Student: The target is acyl-coenzyme A thioesterase 13 from Brassicaceae.

Its sequence is: MEDSTILNTTTYLEALAQGNGLSEIEVLILQGLELIHVGKGIIRCKLLVTDRVAGDDGTWHAGAITAVMDAIGAASVYSTGDGLHSSVDLNASFYSAAKIHEKVEVEARVKGTNGRLKSSMIEIRRERDGELIATGRLWMAPLVLKAKHTASSNLSKL

The starting minibinder is: MKIDLSGVPLNAAIMVVAREIENLVGLEARAKARGDGEEARRLERDIEEAADIYFELEREQEEAQ

The two are predicted to dock like this:
């Protein structure tokens, strides 16, 4: 039986790839993605740069790239199975442009923890020649959630 | 919670609610930073509602396996 966290992540990303999602920004940036691999702390996918996410110069807009890093990076942290997290820091570096009609490969990999924080490293390369388009680092903090059904009762947790 | 999950497979619904919780936490932090205590309290209630749904969906998923 497969890890349910990985299956949840896969099913969610597949829905976004088909244009089915509640977040309009995530649908805009992820519609049409090809999911290559989802594992514990790792996601690899491909994206086609369309005119919907291009800037005035016909290249993939930096804001759209950054949104992809946040979405795929956060999904990679969720796929670890270590509970919910929220983004607290995102650093992005841009090296080359990707043009409309080019495909890119996005890899997000959780590289480790620093205390409570998890980091996901994101690398984006042009599919055709492997040229580095952008890199990112996403730091996420675990969420401490209180729910009526699970709140504070040691008995319900034991 | 104001998310409509009808027709959404359980595996995707869990992730949708997880992403909404992450969004709400960010909004609450911004409301607190600008001193909007009424909005922050409303968002805290929204987070609690979403968390209840999230854990209920996880429980349903475990029972289905």
């Amino acid at each position: 039986m497969e890890d349910s966290t990985i299956l949840n992540t896969t099913t969610y990303l597949e829905a976004l790839a088909q244009g089915n999602g509640l977040s309009e920004i995530e649908v805009l940036i992820l519609q049409g993605l090809e999911l290559i691999h989802v594992g514990k702390g790792i996601i690899r996918c491909k994206l086609l740069v369309t005119d919907r996410v291009a800037g005035d110069d016909g290249t993939w807009h930096a804001g759209a790239i950054t949104a992809v890093m946040d979405a795929i990076g956060a999904a990679s942290v969720y796929s670890t199975g270590d509970g919910l997290h929220s983004s607290v820091d995102l650093n992005a570096s841009f090296y080359s442009a990707a043009k409309i009609h080019e495909k890119v490969e996005v890899e997000a990999r959780v590289k480790g923890t620093n205390g409570r924080l998890k980091s996901s490293m994101i690398e984006i390369r042009r599919e055709r020649d492997g040229e580095l388009i952008a890199t990112g680092r996403l730091w996420m903090a675990p969420l401490v959630l209180k729910a009526k059904h699970t709140a504070s009762s040691n008995l319900s947790k034991l | 919670m104001k998310i409509d999950l009808s027709g959404v497979p359980l595996n995707a619904a869990i992730m949708v609610v997880a992403r909404e919780i992450e969004n709400l936490v960010g909004l609450e932090a911004r409301a607190k930073a600008r001193g909007d205590g009424e909005e922050a309290r409303r968002l805290e209630r929204d987070i609690e509602e979403a968390a209840d749904i999230y854990f209920e969906l996880e429980r349903e998923q475990e029972e289905a396996q």

Tutor: None of these binders has been made or tested, so all structures and binding effects are computed predictions.

Student: What does p.Pro9Val/p.Met15Arg do to the binder?

Tutor: It is predicted to be very harmful relative to the reference, meaning the best design so far, here the starting one. Binder Pro9, in a loop, grazes target Thr11, while Met15 in helix 1 rests against target Tyr12 and Tyr78. The variant has no reliable bound pose. Burying a charge between those rings may be costly, though the loop change could also contribute.

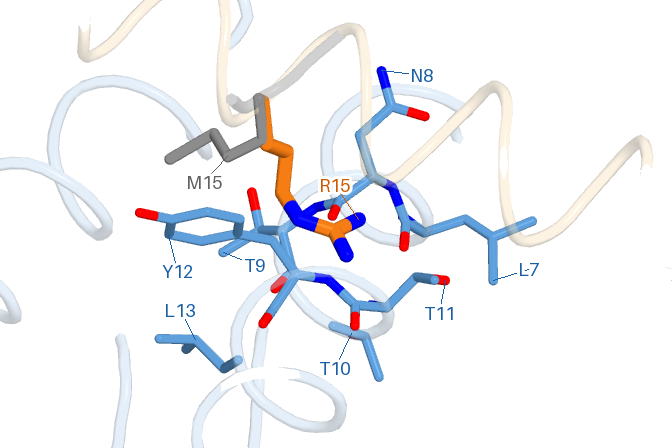
The p.Met15Arg substitution is overlaid on the starting pose near target Asn8, Thr11 and Tyr12, with the old side chain gray, the new one orange and target residues blue. Throughout, dashed lines are the polar contacts of just the one model drawn; the text counts only contacts that most of the models share.

Student: How about p.Met15Phe/p.Glu22Met/p.Tyr54Phe?

Tutor: That combination is predicted to be harmful. In the reference, binder Met15 meets the two target tyrosines, Glu22 in helix 1 meets target His85, and Tyr54 in helix 2 meets target Leu84. The variant cannot be placed with confidence, so its contacts cannot show which substitution is responsible.

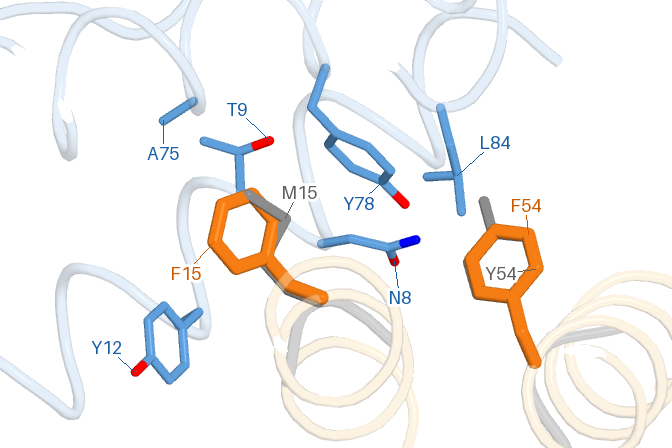
The p.Met15Phe/p.Tyr54Phe substitutions appear with target Tyr12, Ala75, Tyr78 and Leu84.

Student: And p.Met15Gln/p.Glu48Arg/p.Ala51Gly?

Tutor: These are predicted to be very harmful, leaving no dependable pose. In helix 2, binder Glu48 originally brushes target Lys146, and Ala51 sits against target Leu145. Glutamine may be too polar to replace Met15 between the target tyrosines, and glycine could both weaken the helix and remove a small hydrophobic contact.

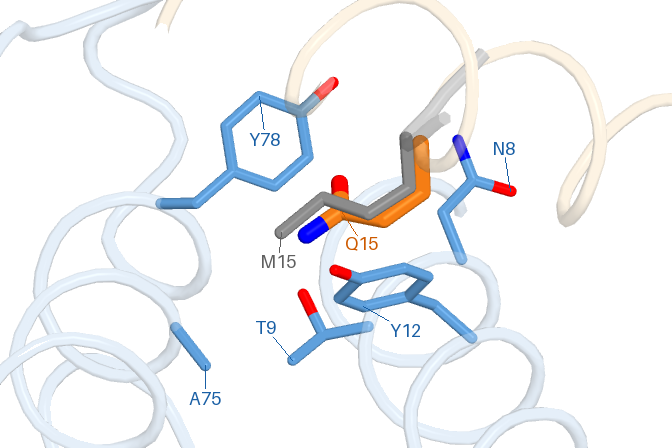
Target Tyr12, Ala75 and Tyr78 are drawn around p.Met15Gln.

Student: What happens with three tyrosines, p.Asn11Tyr/p.Met15Tyr/p.Gln65Tyr?

Tutor: The predicted effect is again very harmful. Binder Asn11, early in helix 1, lies against target Leu7, Asn8 and Thr11 and hydrogen-bonds to that asparagine, while the terminal Gln65 just reaches target Ser4. Bulky rings at binder positions 11 and 15 might crowd the target helix, but there is no trustworthy pose to check.

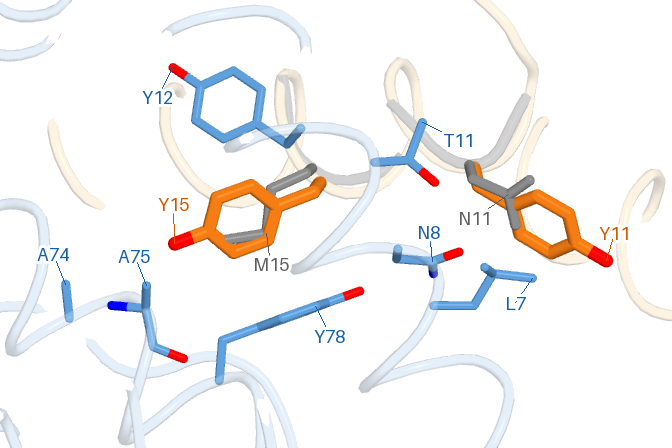
The view shows p.Asn11Tyr/p.Met15Tyr with target Leu7, Asn8, Thr11, Tyr12 and Tyr78.

Student: How does p.Ala12Gly/p.Ala51Tyr fare?

Tutor: It is predicted to be harmful, and its placement is uncertain. Binder Ala12 in helix 1 fits against target Thr11, as Ala51 does against target Leu145. Both sites may suit a small, helix-favoring side chain, which glycine lacks and tyrosine greatly exceeds.

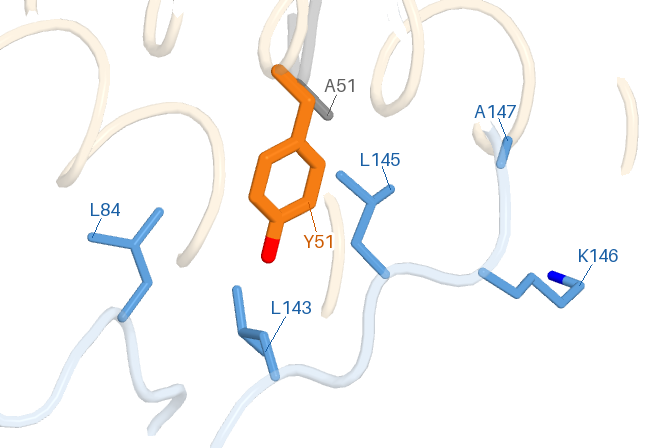
Target Leu84, Leu143, Leu145 and Ala147 accompany p.Ala51Tyr.

Student: What about p.Met15Phe/p.Val16Gln/p.Gly26Arg?

Tutor: Together they are predicted to be harmful. All lie in helix 1, where binder Val16 contacts target Tyr12 and Leu22 next to the Met15 site, and Gly26 has no lasting partner. A long polar glutamine may suit that hydrophobic patch poorly, though no convincing pose emerges to support the idea.

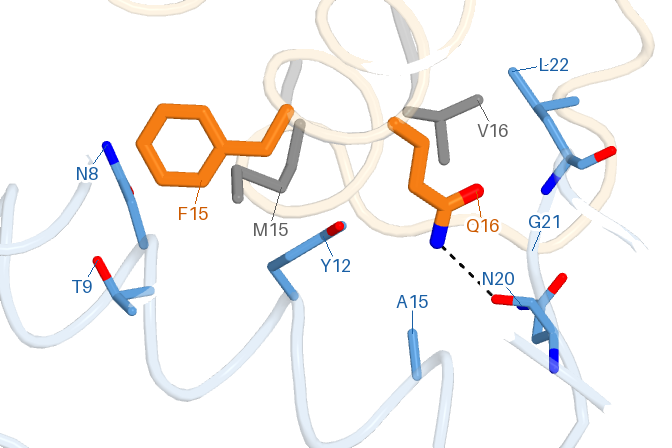
The p.Met15Phe/p.Val16Gln substitutions are shown with target Tyr12, Ala15, Asn20 and Leu22.

Student: What comes of p.Ile3Val/p.Ile47Tyr?

Tutor: This pair is predicted to be harmful too. Binder Ile3, in the opening loop, leans on target Leu22, and Ile47 in helix 2 skims target Leu145. Shortening one could lose packing and enlarging the other could cause crowding, but the variant's pose is unresolved.

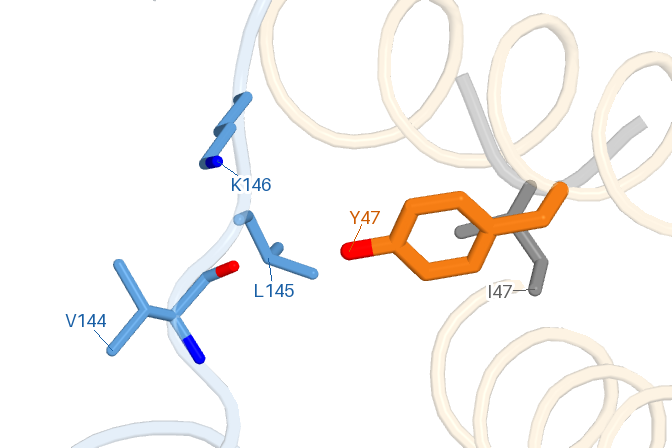
Target Val144, Leu145 and Lys146 are shown beside p.Ile47Tyr.

Student: And two asparagines, p.Ala18Asn/p.Asp52Asn?

Tutor: They are predicted to be very harmful, with no reliable placement. Binder Ala18 in helix 1 contacts target Leu84, while Asp52 in helix 2 touches target Ala147 and hydrogen-bonds to the target Lys148 backbone. An amide may fit poorly beside the leucine, and a neutral side chain may accept that hydrogen bond less well.

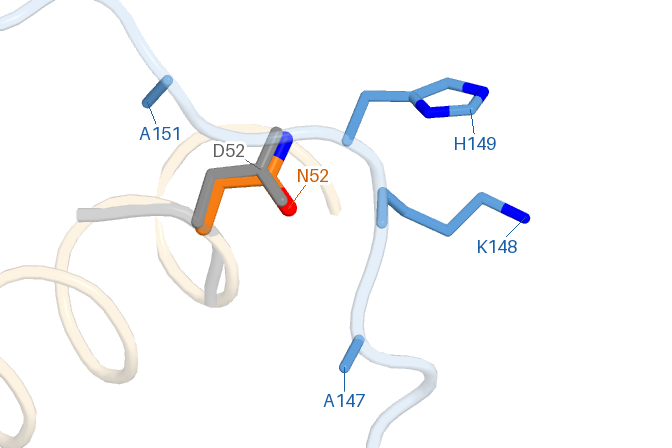
The p.Asp52Asn substitution appears with target Ala147, Lys148, His149 and Ala151.

Student: How does p.Ile3Leu/p.Gln61Arg compare?

Tutor: It is predicted to be very harmful, so the starting design remains the reference. Binder Gln61 in helix 2 hydrogen-bonds to target Ser4 and Asn8. Arginine is longer and its side chain cannot accept hydrogen bonds, which might disrupt that arrangement, while binder Leu3 could alter the contact with target Leu22. No clear pose separates these possibilities.

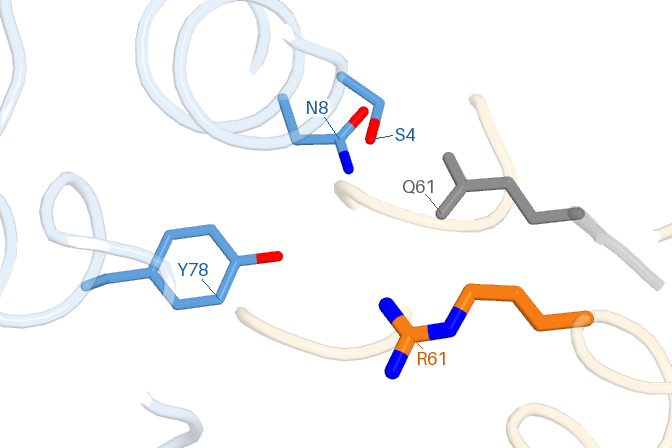
Target Ser4, Asn8 and Tyr78 are drawn with p.Gln61Arg.

Student: What does p.Val8Leu/p.Asn11Pro do?

Tutor: It is predicted to be very helpful and becomes the reference. In the loop, binder Val8 has no stable contact, whereas Leu8 lightly touches target Ala15 and Asn20. Binder Pro11 still lies against target Leu7, Asn8 and Thr11, but gives up the hydrogen bond. Elsewhere, binder Pro9 settles onto target Thr11, and binder Gln65 hydrogen-bonds to target Ser4.

Student: Why would losing a hydrogen bond be acceptable?

Tutor: Proline restricts the backbone and often suits the start of a helix, so it may hold this segment in a useful shape. The leucine's longer reach could matter as well.

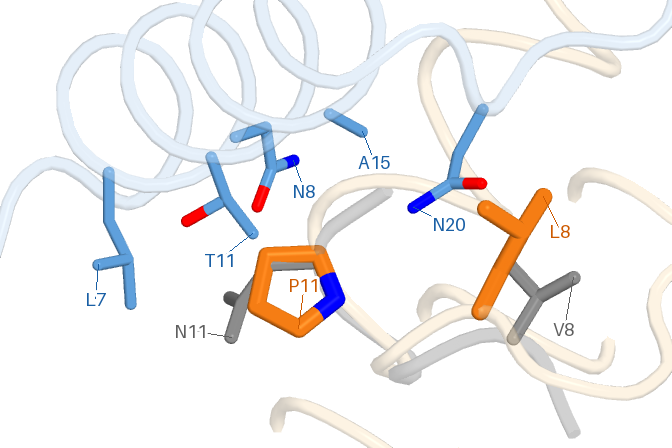
The view shows p.Val8Leu/p.Asn11Pro with target Leu7, Asn8, Thr11, Ala15 and Asn20.

Student: On that background, what about p.Met15Phe/p.Gly26Arg?

Tutor: The pair is predicted to be helpful, and both carry forward. Binder Phe15 keeps methionine's contacts with target Asn8, Tyr12 and Tyr78 and adds Thr9 and Ala75, plausibly filling this aromatic site better. Binder Arg26 only brushes target Ser86 and Ser87. Binder Ala18 gains target Tyr78 and binder Glu22 hydrogen-bonds to the target His85 backbone, although binder Arg19 loses its salt bridge to target Asp70. The earlier setback with this pair may therefore reflect the accompanying p.Val16Gln or the older background.

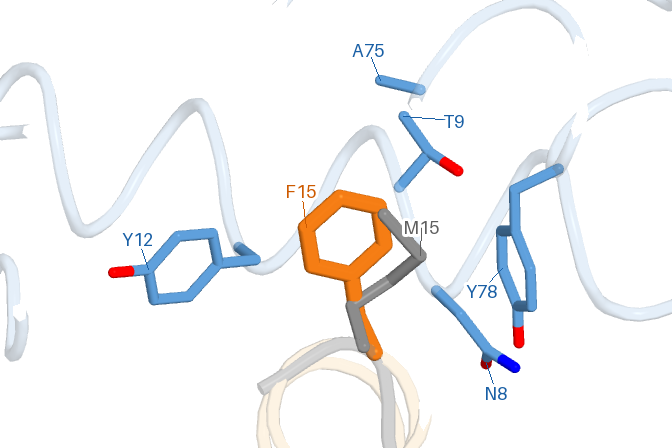
Target Asn8, Thr9, Tyr12, Ala75 and Tyr78 are drawn around p.Met15Phe.

Student: And p.Leu8Gln/p.Val16Arg/p.Glu44Asp?

Tutor: That variant is predicted to be harmful. Before and after, binder position 8 contacts target Leu22, position 16 contacts target Tyr12 and Leu22, and position 44 in helix 2 has no persistent partner. Long polar or charged side chains may be costly against this hydrophobic surface. Binder Glu22 also loses its hydrogen bond to target His85.

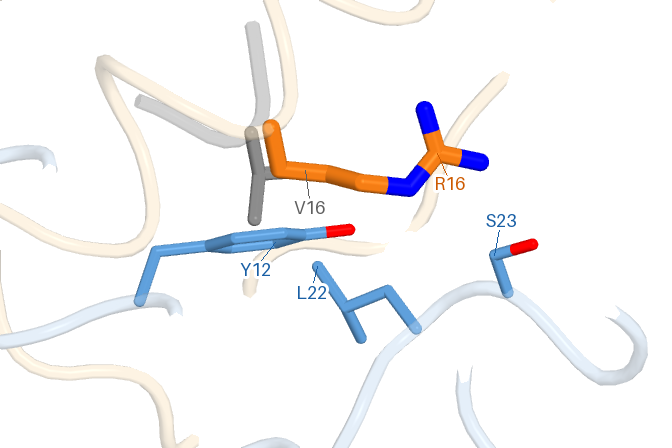
The p.Val16Arg substitution appears beside target Tyr12, Leu22 and Ser23.

Student: What is the effect of p.Ile3Leu/p.Tyr54Phe?

Tutor: It is predicted to be harmless but brings no gain, so the reference stands. Binder Leu3 loses the steady contact with target Leu22, while Phe54 rests on target Leu84 as tyrosine does. Neither that loop contact nor the hydroxyl seems essential here.

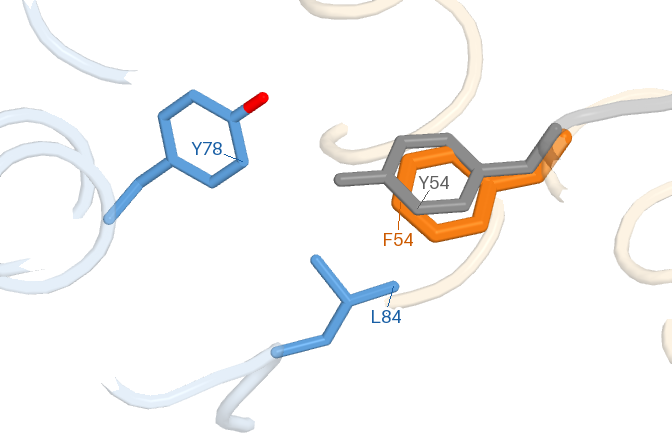
Target Tyr78 and Leu84 are shown with p.Tyr54Phe.

Student: How about p.Glu48Lys/p.Phe55Tyr?

Tutor: These are predicted to be harmless, with essentially no change, and are not kept. Binder Lys48 grazes target Lys146, where the reference glutamate has no lasting contact. Either ring at binder position 55, in helix 2, lies against target Leu145, suggesting that the ring matters more than the hydroxyl.

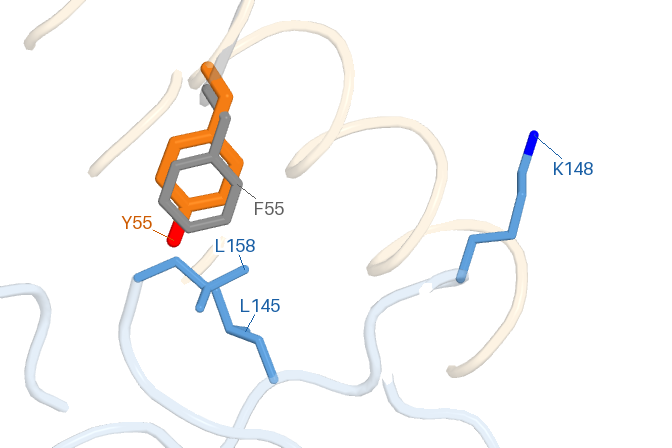
The view shows p.Phe55Tyr with target Leu145, Lys148 and Leu158.

Student: What happens with p.Glu22Pro/p.Arg26Met?

Tutor: The predicted effect is harmless, about level with the reference, which stays. Binder Pro22 trades the contact and hydrogen bond with target His85 for packing against target Ser86 and Leu143. Binder Met26 loses arginine's faint contacts, and Ala18 loses target Leu84. The new packing may offset those losses and proline's usual cost within a helix.

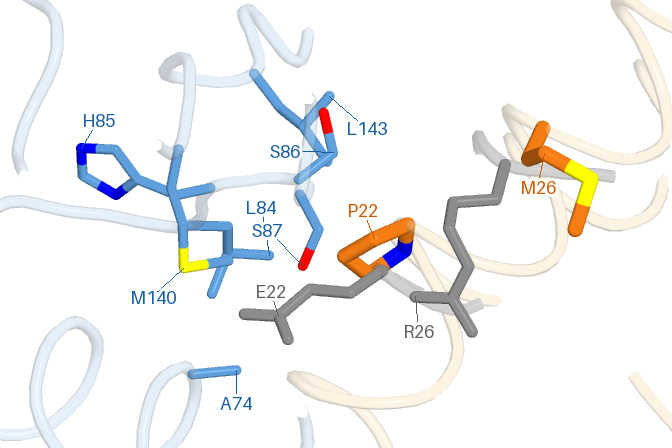
Target His85, Ser86, Ser87 and Leu143 accompany p.Glu22Pro/p.Arg26Met.

Student: And p.Ala18Leu/p.Glu22Asp?

Tutor: This is predicted to be very harmful, and no credible pose remains. In the reference, binder Ala18 sits against target Tyr78 and Leu84, where leucine may not have room. The shorter Asp22 might also fail to reach the target His85 backbone.

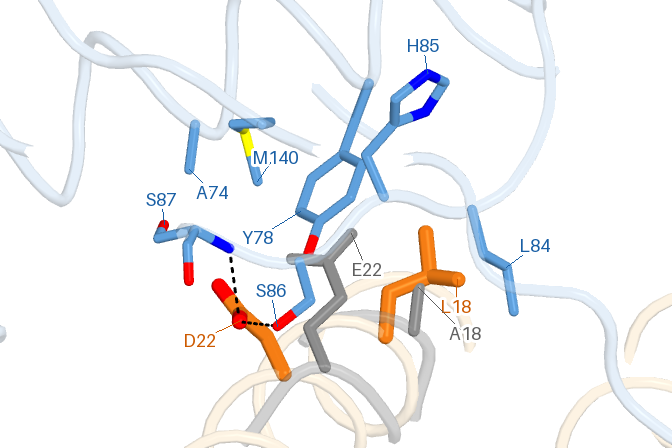
The p.Ala18Leu/p.Glu22Asp substitutions appear with target Tyr78, Leu84, His85 and Ser86.

Student: How does p.Ile3Leu/p.Val16Ser/p.Glu22Met fare?

Tutor: It is predicted to be helpful and becomes the reference. Binder Leu3 touches target Leu22 more lightly than isoleucine, while the small Ser16 retains valine's contacts with target Tyr12 and Leu22. Binder Met22 gives up the backbone hydrogen bond and skims target Ala74, His85, Ser86 and Met140.

Elsewhere, the binder Gly7 backbone hydrogen-bonds to target Asn20, binder Leu8 settles against that same residue, and binder Arg19 gains target Tyr12. Binder Phe15 loses target Asn8 and Thr9, and binder Ala18 loses target Tyr78. A better-seated loop may explain the gain, but no single substitution can be credited.

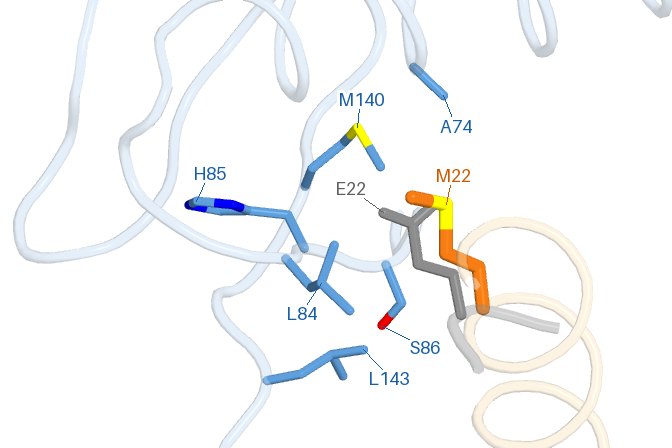
Target Ala74, His85, Ser86 and Met140 are drawn around p.Glu22Met.

Student: Which design is best overall?

Tutor: The one carrying p.Ile3Leu/p.Val8Leu/p.Asn11Pro/p.Met15Phe/p.Val16Ser/p.Glu22Met/p.Gly26Arg. It is predicted to be far better than the start, with a confidently modelled interface.

Its sequence is: MKLDLSGLPLPAAIFSVAREIMNLVRLEARAKARGDGEEARRLERDIEEAADIYFELEREQEEAQ

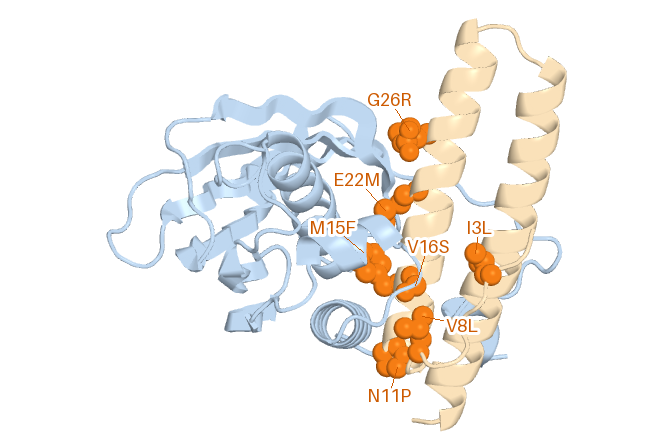
The whole complex shows the target in pale blue and the binder in pale orange, with side chains that differ from the start as orange spheres.

Student: So what does this target want from a binder?

Tutor: The predictions favor proline at binder position 11 against target Leu7, Asn8 and Thr11, together with leucine at 8 near target Asn20. On that background, they favor phenylalanine at 15 among target Tyr12, Ala75 and Tyr78, and a compact valine or serine at 16 against target Tyr12 and Leu22.

The favored interface also keeps small alanines at binder positions 12, 18 and 51, while binder Ile21, Val25 and the rings at 54 and 55 cover target Leu84, Leu143 and Leu145. Its polar anchors include binder Arg19 with target Glu26 and Asp70, binder Asp52 with the target Lys148 backbone, and binder Gln61 with target Asn8. Binder position 22 is more permissive, accommodating glutamate, proline or methionine.

Since the substitutions come in groups, the warnings are inferences. The predictions argue against arginine, glutamine or tyrosine at 15, long polar side chains at 16, extra bulk at 18 or 51, glycine in place of the contacting alanines, and disturbing the hydrogen bonds from 52 and 61.